The target was a bacterial RidA family protein: MANHDIDFLPDPDPESISSDVAGFGGLLVSTQIPTRADGSLELGDIVEQSECTLQALKTALEKAGSGMDRVLHLTIYLTDMADRAAFNEVYQRFFSKPWPVRAAVGVAALAVPGMRVEVTAMAARV

The starting binder was an antibody Fv, with heavy (HC) and light (LC) variable domains: VH: EVQLVQSGPELKKPGASVKVSCKASGYTIDKIAINWVRQAPGQGLEWMGWIIGDGGKTTYADDFKGRFVFSLDTSVSTAYLQISSLKAEDTAVYYCERWYRKSNWGQGTLVTVSS VL: DIQVTQSPSSLSASVGDRVTITCITSTDVKKSLNWYQQKPGKVPKLLISGASNLQPGVPSRFSGSGSGTDFTLTISSLQPEDVATYYCLQYRNNLRTFGQGTKVEIK

The two are predicted to dock like this:
Amino acid sequence: MANHDIDFLPDPDPESISSDVAGFGGLLVSTQIPTRADGSLELGDIVEQSECTLQALKTALEKAGSGMDRVLHLTIYLTDMADRAAFNEVYQRFFSKPWPVRAAVGVAALAVPGMRVEVTAMAARV
Amino acid sequence: EVQLVQSGPELKKPGASVKVSCKASGYTIDKIAINWVRQAPGQGLEWMGWIIGDGGKTTYADDFKGRFVFSLDTSVSTAYLQISSLKAEDTAVYYCERWYRKSNWGQGTLVTVSS
Amino acid sequence: DIQVTQSPSSLSASVGDRVTITCITSTDVKKSLNWYQQKPGKVPKLLISGASNLQPGVPSRFSGSGSGTDFTLTISSLQPEDVATYYCLQYRNNLRTFGQGTKVEIK
């Protein structure tokens, strides 16, 4: 097949212009926003949004045959860097040693008004 | 294109049961929650609850716990609403709706309960 | 349960008028509030999500504002095709609550 070493787990919305997870060989990449299990956005406080976003990442990686314990790198986009401490408290409930590599970055805005956090992960395939 | 196509209107007597179907096309039904919404004649919208097929999780609004049961059959991409022990006040249009960043509504199913 | 009170219950306005509809929630829902339009005999249509995010294909005369407990849908210049009933929906948690609706008519 033309894309033998590349595969995708599609976004649940078929009109979406992005995939839920993309894979190349032993590497998976996923970007997640605070999407609840029912598809609505979590627009609560940073704790609620962080829990929702990290749970969405966990779910996506597990469906792709991986897990949070296999994340190599996590990029964390925050609209307010004052939220970083609260994000870190939630993060420690989803990850443990050995920790992934991390970058926490402040941005002027994310795609949806009210969204405070977005994450991108690179993970090892099982 | 995402579409939700519901079963046709039902005329029932009090005490009977009804099963409304909502067939999804254009996506995998077990990945996105299906909401059920009721609208009695001349009245507003009432959220009844939702079901997501990944694990069969359901949530019901308080007024809809008991006689109202949501289910999915993923083999035919169809969600169901079953109403048992029908009462006259169950007369309404019942909508299925999915909302994953966009909102798609079924055309509605009129259930009429009369003696 | 989060209660949602929508006002007014109905209104009549002229073409070109600015129309405002309000939605008040019993508790802080942050920005977790949607606005829907239901034209006579039609299914509901999502206009605005997350208090202020205008959906694709919705005319720019529609706007939403607010956060917390007080929310407003505004039609800057009412058009004949805007005759409909408008609903807000809160979705702060796993439960959802519609407002009772506002019927908009042209006088």

The site lay mostly on acidic target loops, Asp11 to Ser16 and Ile33 to Asp45, along with a patch from Val112 to Gly114. Binder residues are marked HC or LC and numbered sequentially along each chain, not by an antibody scheme. All structures and binding changes here were computed, and none was measured in the lab.

## Mutant 1: HC 27

The first change was isoleucine in place of HC Tyr27, a CDR-H1 residue that rested against target Pro14. Its predicted effect was to reduce binding relative to the parent sequence, and it was dropped. The mutant could not be placed reliably on the target. Aromatic rings stack well on proline, which isoleucine probably could not imitate.

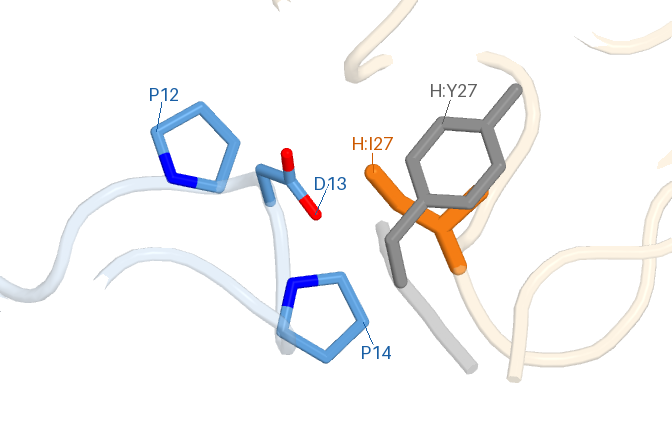
Isoleucine (orange) in place of HC Tyr27 (gray), with target Pro12, Asp13 and Pro14 in blue. These views use one predicted model apiece and draw its polar contacts as dashes; some don't hold up in repeat predictions, and the text doesn't count them.

## Mutant 2: HC 101

Serine went in place of HC Arg101 in CDR-H3, which formed a salt bridge with target Asp11 and a hydrogen bond to Thr35. In silico, this lowered affinity, so arginine stayed. No dependable binding geometry emerged, but serine is short and neutral, and presumably could not replace the charge pairing.

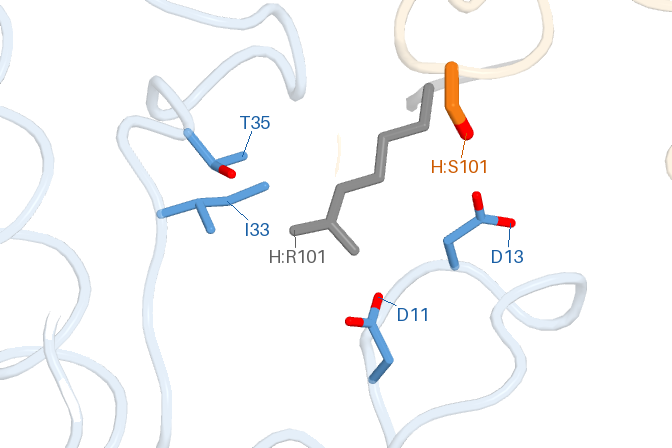
Serine in place of HC Arg101, with target Asp11, Asp13, Ile33 and Thr35.

## Mutant 3: LC 32

This mutant had methionine in place of LC Ser32, a CDR-L1 residue that only grazed target Arg36 and Leu43. It was predicted to outbind the parent sequence and was carried forward. Methionine lay against target Glu42 and Leu43, while LC Arg92 lost its salt bridge to Glu42. The added nonpolar contact apparently outweighed that loss.

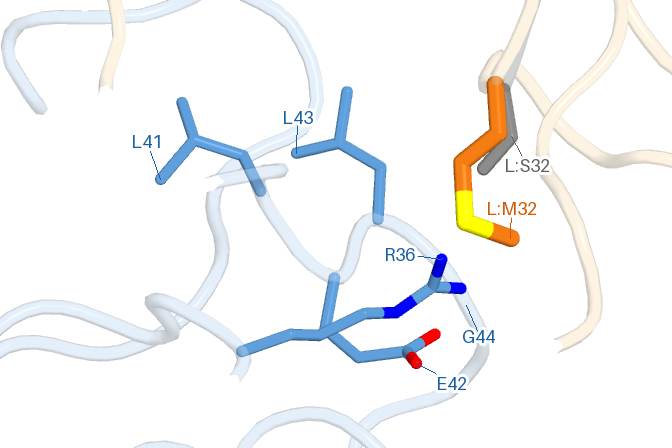
Methionine in place of LC Ser32, with target Arg36, Glu42 and Leu43.

## Mutant 4: HC 52

Next came leucine in place of HC Ile52, which touched target Ala37 from CDR-H2. When this was introduced, modelled binding improved, and leucine was kept. It reached both Ala37 and Asp38, although HC Trp50 lost contact with Asp38. Moving the side chain's branch farther from the backbone may have fitted this loop better.

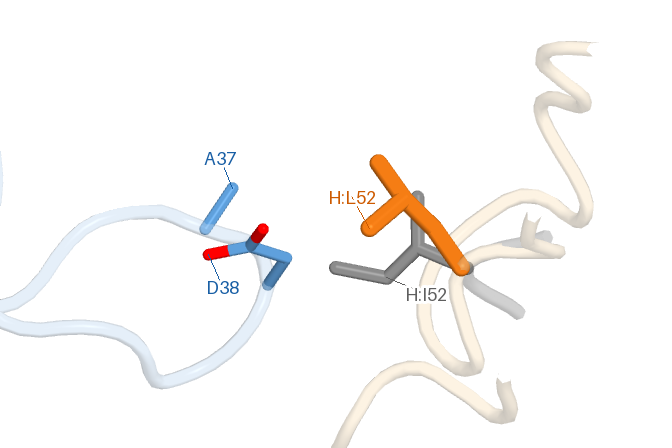
Leucine in place of HC Ile52, with target Ala37 and Asp38.

## Mutant 5: HC 98 and 101

Proline in place of HC Arg98 was paired with lysine in place of HC Arg101. These arginines formed salt bridges with target Asp13 and Asp11, respectively. The computed effect was to reduce binding sharply, and neither change was kept. The complex was too uncertain to read contacts from. Proline removed a charge and may have distorted CDR-H3, while lysine kept the charge with less reach, but their effects could not be separated.

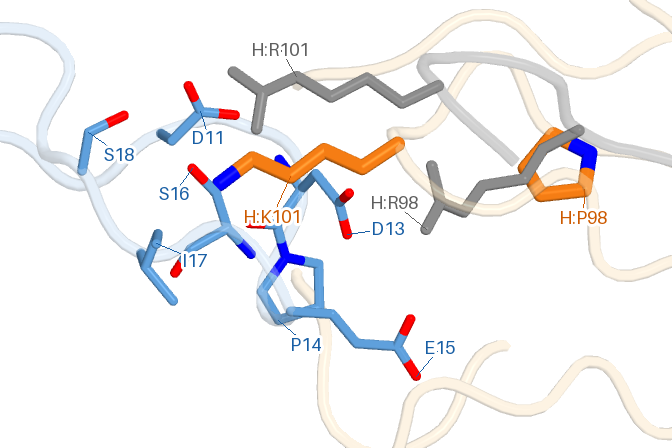
Proline in place of HC Arg98 and lysine in place of HC Arg101, laid onto the parent's pose, with target Asp11 and Asp13 to Ser18.

## Mutant 6: LC 31 and 32

Isoleucine went in place of LC Lys31, by then touching target Gly114, and serine in place of LC Met32, which contacted target Glu42 and Leu43. In silico, affinity fell steeply, and the parent sequence stood. Isoleucine met Leu43, serine only brushed Arg36 and Leu43, and LC Arg92 regained its bridge to Glu42. Undoing the earlier methionine gain probably contributed, though isoleucine may have added to the cost.

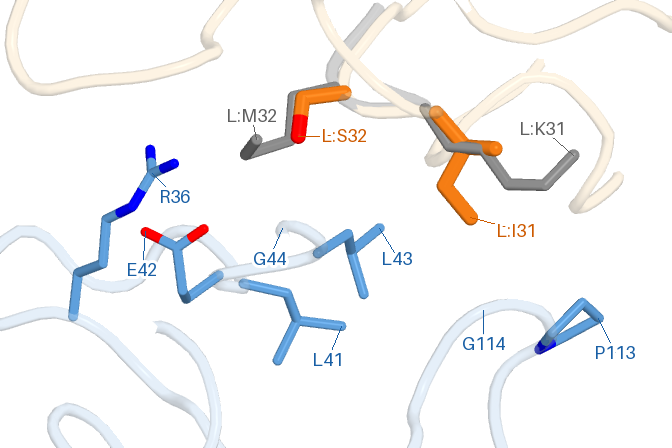
Isoleucine in place of LC Lys31 and serine in place of LC Met32, with target Glu42, Leu43, Pro113 and Gly114.

## Mutant 7: LC 31

Here the only change was methionine in place of LC Lys31, the neighbour of target Gly114. This binder was predicted to roughly match the parent sequence and was not adopted. Methionine leaned on target Pro113 instead, seemingly an even trade.

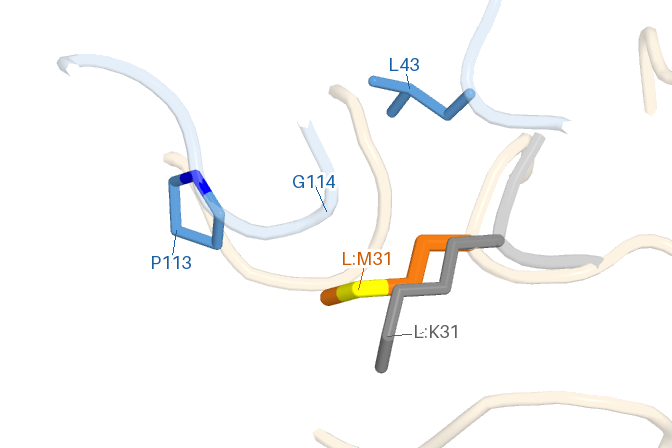
Methionine in place of LC Lys31, with target Leu43, Pro113 and Gly114.

## Mutant 8: HC 102 and LC 53

Arginine in place of HC Lys102 came with leucine in place of LC Asn53. The lysine had formed a salt bridge with target Glu15, and the asparagine, in CDR-L2, had touched target Pro113. With these introduced, predicted binding improved, and both were kept.

Arginine bridged to Asp13 as well as Glu15 and lay against the latter. Leucine just skimmed target Val112, and HC Trp50 regained contact with target Asp38. Arginine's broad charged group suits clustered carboxylates and is a plausible explanation, but neither change was tested alone.

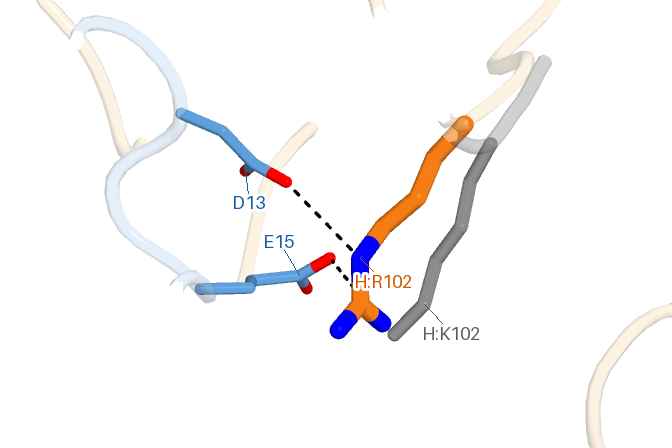
Arginine in place of HC Lys102, with target Asp13 and Glu15.

## Mutant 9: LC 32

Leucine went in place of LC Met32, which sat against target Glu42 and Leu43. The modelled effect was a large reduction in binding, so methionine stayed. Leucine touched the same residues, although LC Lys30 lost contact with Leu43. The contacts hardly explain so large a drop. Perhaps the spot needed methionine's flexible, unbranched shape.

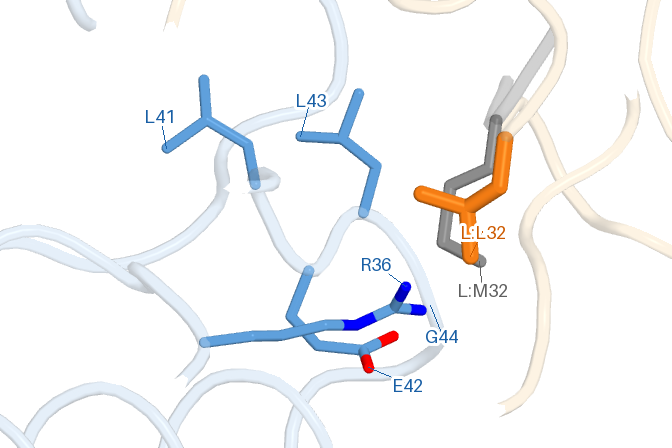
Leucine in place of LC Met32, with target Arg36 and Leu41 to Gly44.

## Mutant 10: HC 99 and LC 32

This mutant carried isoleucine in place of HC Trp99, which rested on target Ser40, and threonine in place of LC Met32, which met target Glu42 and Leu43. In silico, affinity dropped far below that of the parent sequence, and both were discarded.

Isoleucine made only glancing contact with target Asp38 and Gly39, threonine retained just Leu43, and several other contacts shifted. Both replacements were smaller and probably filled the interface less well, though the share of each was unknown.

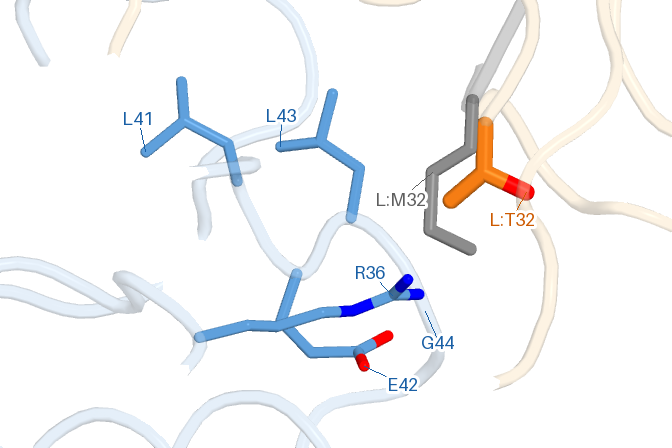
Threonine in place of LC Met32, with target Arg36, Glu42 and Leu43.

## Mutant 11: LC 31 and 95

Methionine in place of LC Lys31, still beside target Gly114, was combined with proline in place of LC Leu95, a CDR-L3 residue without lasting target contact. The binder was expected to outbind the parent sequence and replaced it.

Methionine again met target Pro113, proline made no consistent contact, and LC Tyr91 gained a hydrogen bond to the backbone of target Leu41. Since methionine alone had been neutral in an earlier parent, proline may have helped by shaping CDR-L3, or the changes may have worked together.

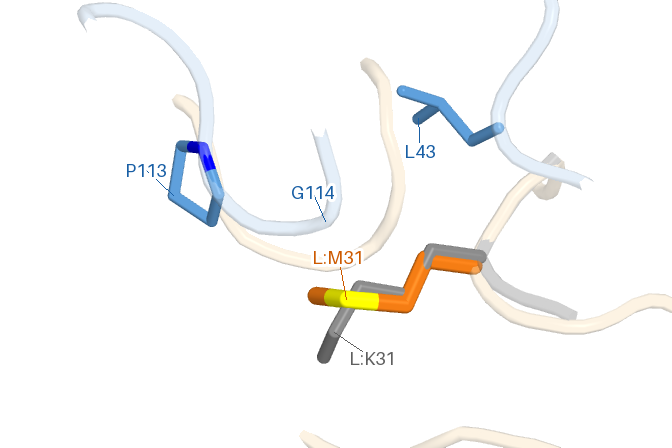
Methionine in place of LC Lys31, with target Leu43, Pro113 and Gly114.

## Mutant 12: HC 100 and LC 96

Asparagine went in place of HC Tyr100, and histidine in place of LC Arg96. The tyrosine had nestled among target Pro12, Asp13, Thr35 and Gly39. The arginine had formed a salt bridge with target Asp38 and a hydrogen bond to Ser40, close to the like charge of Arg36. When both changes were introduced, computed binding weakened greatly, and neither was retained.

Asparagine kept only Asp13, and histidine had no stable partner. HC Arg101 also lost contact with target Ile33, and HC Arg102 its bridge to Asp13. Losing the ring between the target loops, the charge at Asp38, or both could have been responsible.

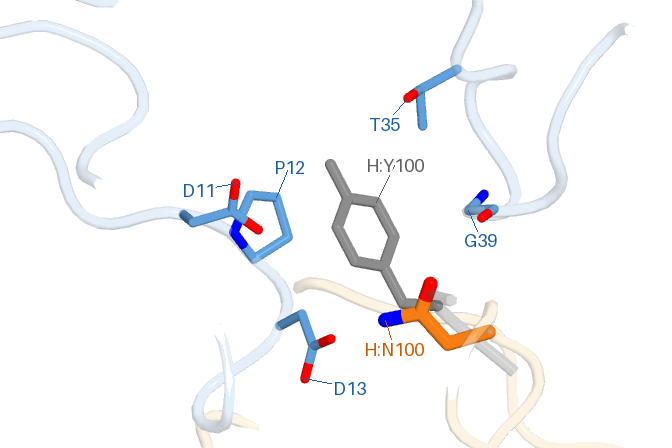
Asparagine in place of HC Tyr100, with target Pro12, Asp13, Thr35 and Gly39.

## Mutant 13: HC 55 and LC 29

Threonine in place of HC Gly55 accompanied isoleucine in place of LC Val29. Neither original residue consistently touched the target. The predicted effect on binding was essentially nothing, and the parent sequence remained. The new side chains did not engage the target either, which probably explains the tolerance.

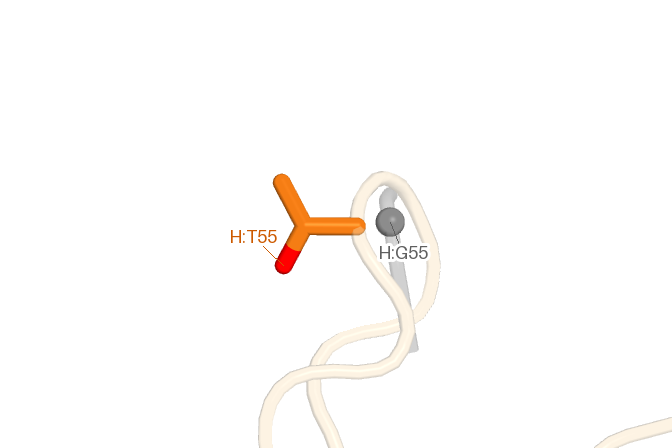
Threonine in place of HC Gly55, with no target residue near enough to draw.

## Mutant 14: HC 54 and 98

Tryptophan went in place of HC Asp54, which lightly touched target Lys63, and phenylalanine in place of HC Arg98, a salt bridge partner of target Asp13. In silico, affinity was much lower, and both were rejected. The model gave no trustworthy arrangement of the complex. Losing the bridge would fit mutant 5 too, but the bulky tryptophan could also have interfered.

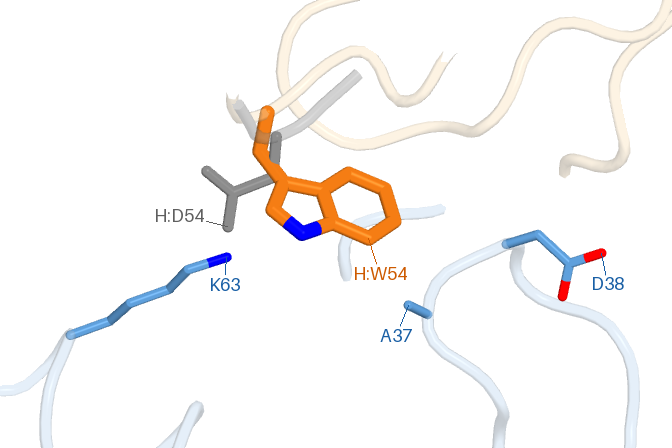
Tryptophan in place of HC Asp54, laid onto the parent's pose, with target Ala37, Asp38 and Lys63.

## The resulting design

The best design overall was mutant 11: VH: EVQLVQSGPELKKPGASVKVSCKASGYTIDKIAINWVRQAPGQGLEWMGWILGDGGKTTYADDFKGRFVFSLDTSVSTAYLQISSLKAEDTAVYYCERWYRRSNWGQGTLVTVSS VL: DIQVTQSPSSLSASVGDRVTITCITSTDVKMMLNWYQQKPGKVPKLLISGASLLQPGVPSRFSGSGSGTDFTLTISSLQPEDVATYYCLQYRNNPRTFGQGTKVEIK

It differed from the start by HC Leu52 and Arg102 and LC Met31, Met32, Leu53 and Pro95. It was predicted to bind far better, with a confidently modelled interface.

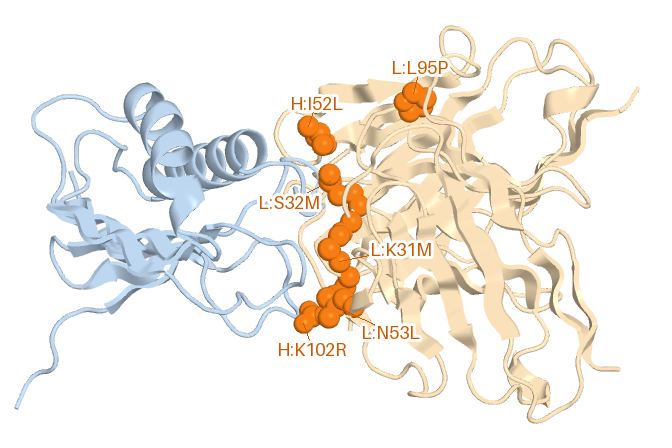
The final complex, with the target pale blue, the binder pale orange and the changed side chains as orange spheres.

The predictions favored arginines at HC 98, 101 and 102 facing target Asp11, Asp13 and Glu15, and an aromatic ring at HC 27 against target Pro14. Along target Ala37 to Leu43, they favored leucine at HC 52 and methionine at LC 32, where shape seemed to matter as well as hydrophobicity. HC Trp99, HC Tyr100 and LC Arg96 also looked worth preserving, although they, like HC Arg98, were only replaced in paired changes. The modelled results argued against removing positive charge from CDR-H3, shrinking the interface aromatics, or putting a short or branched side chain at LC 32.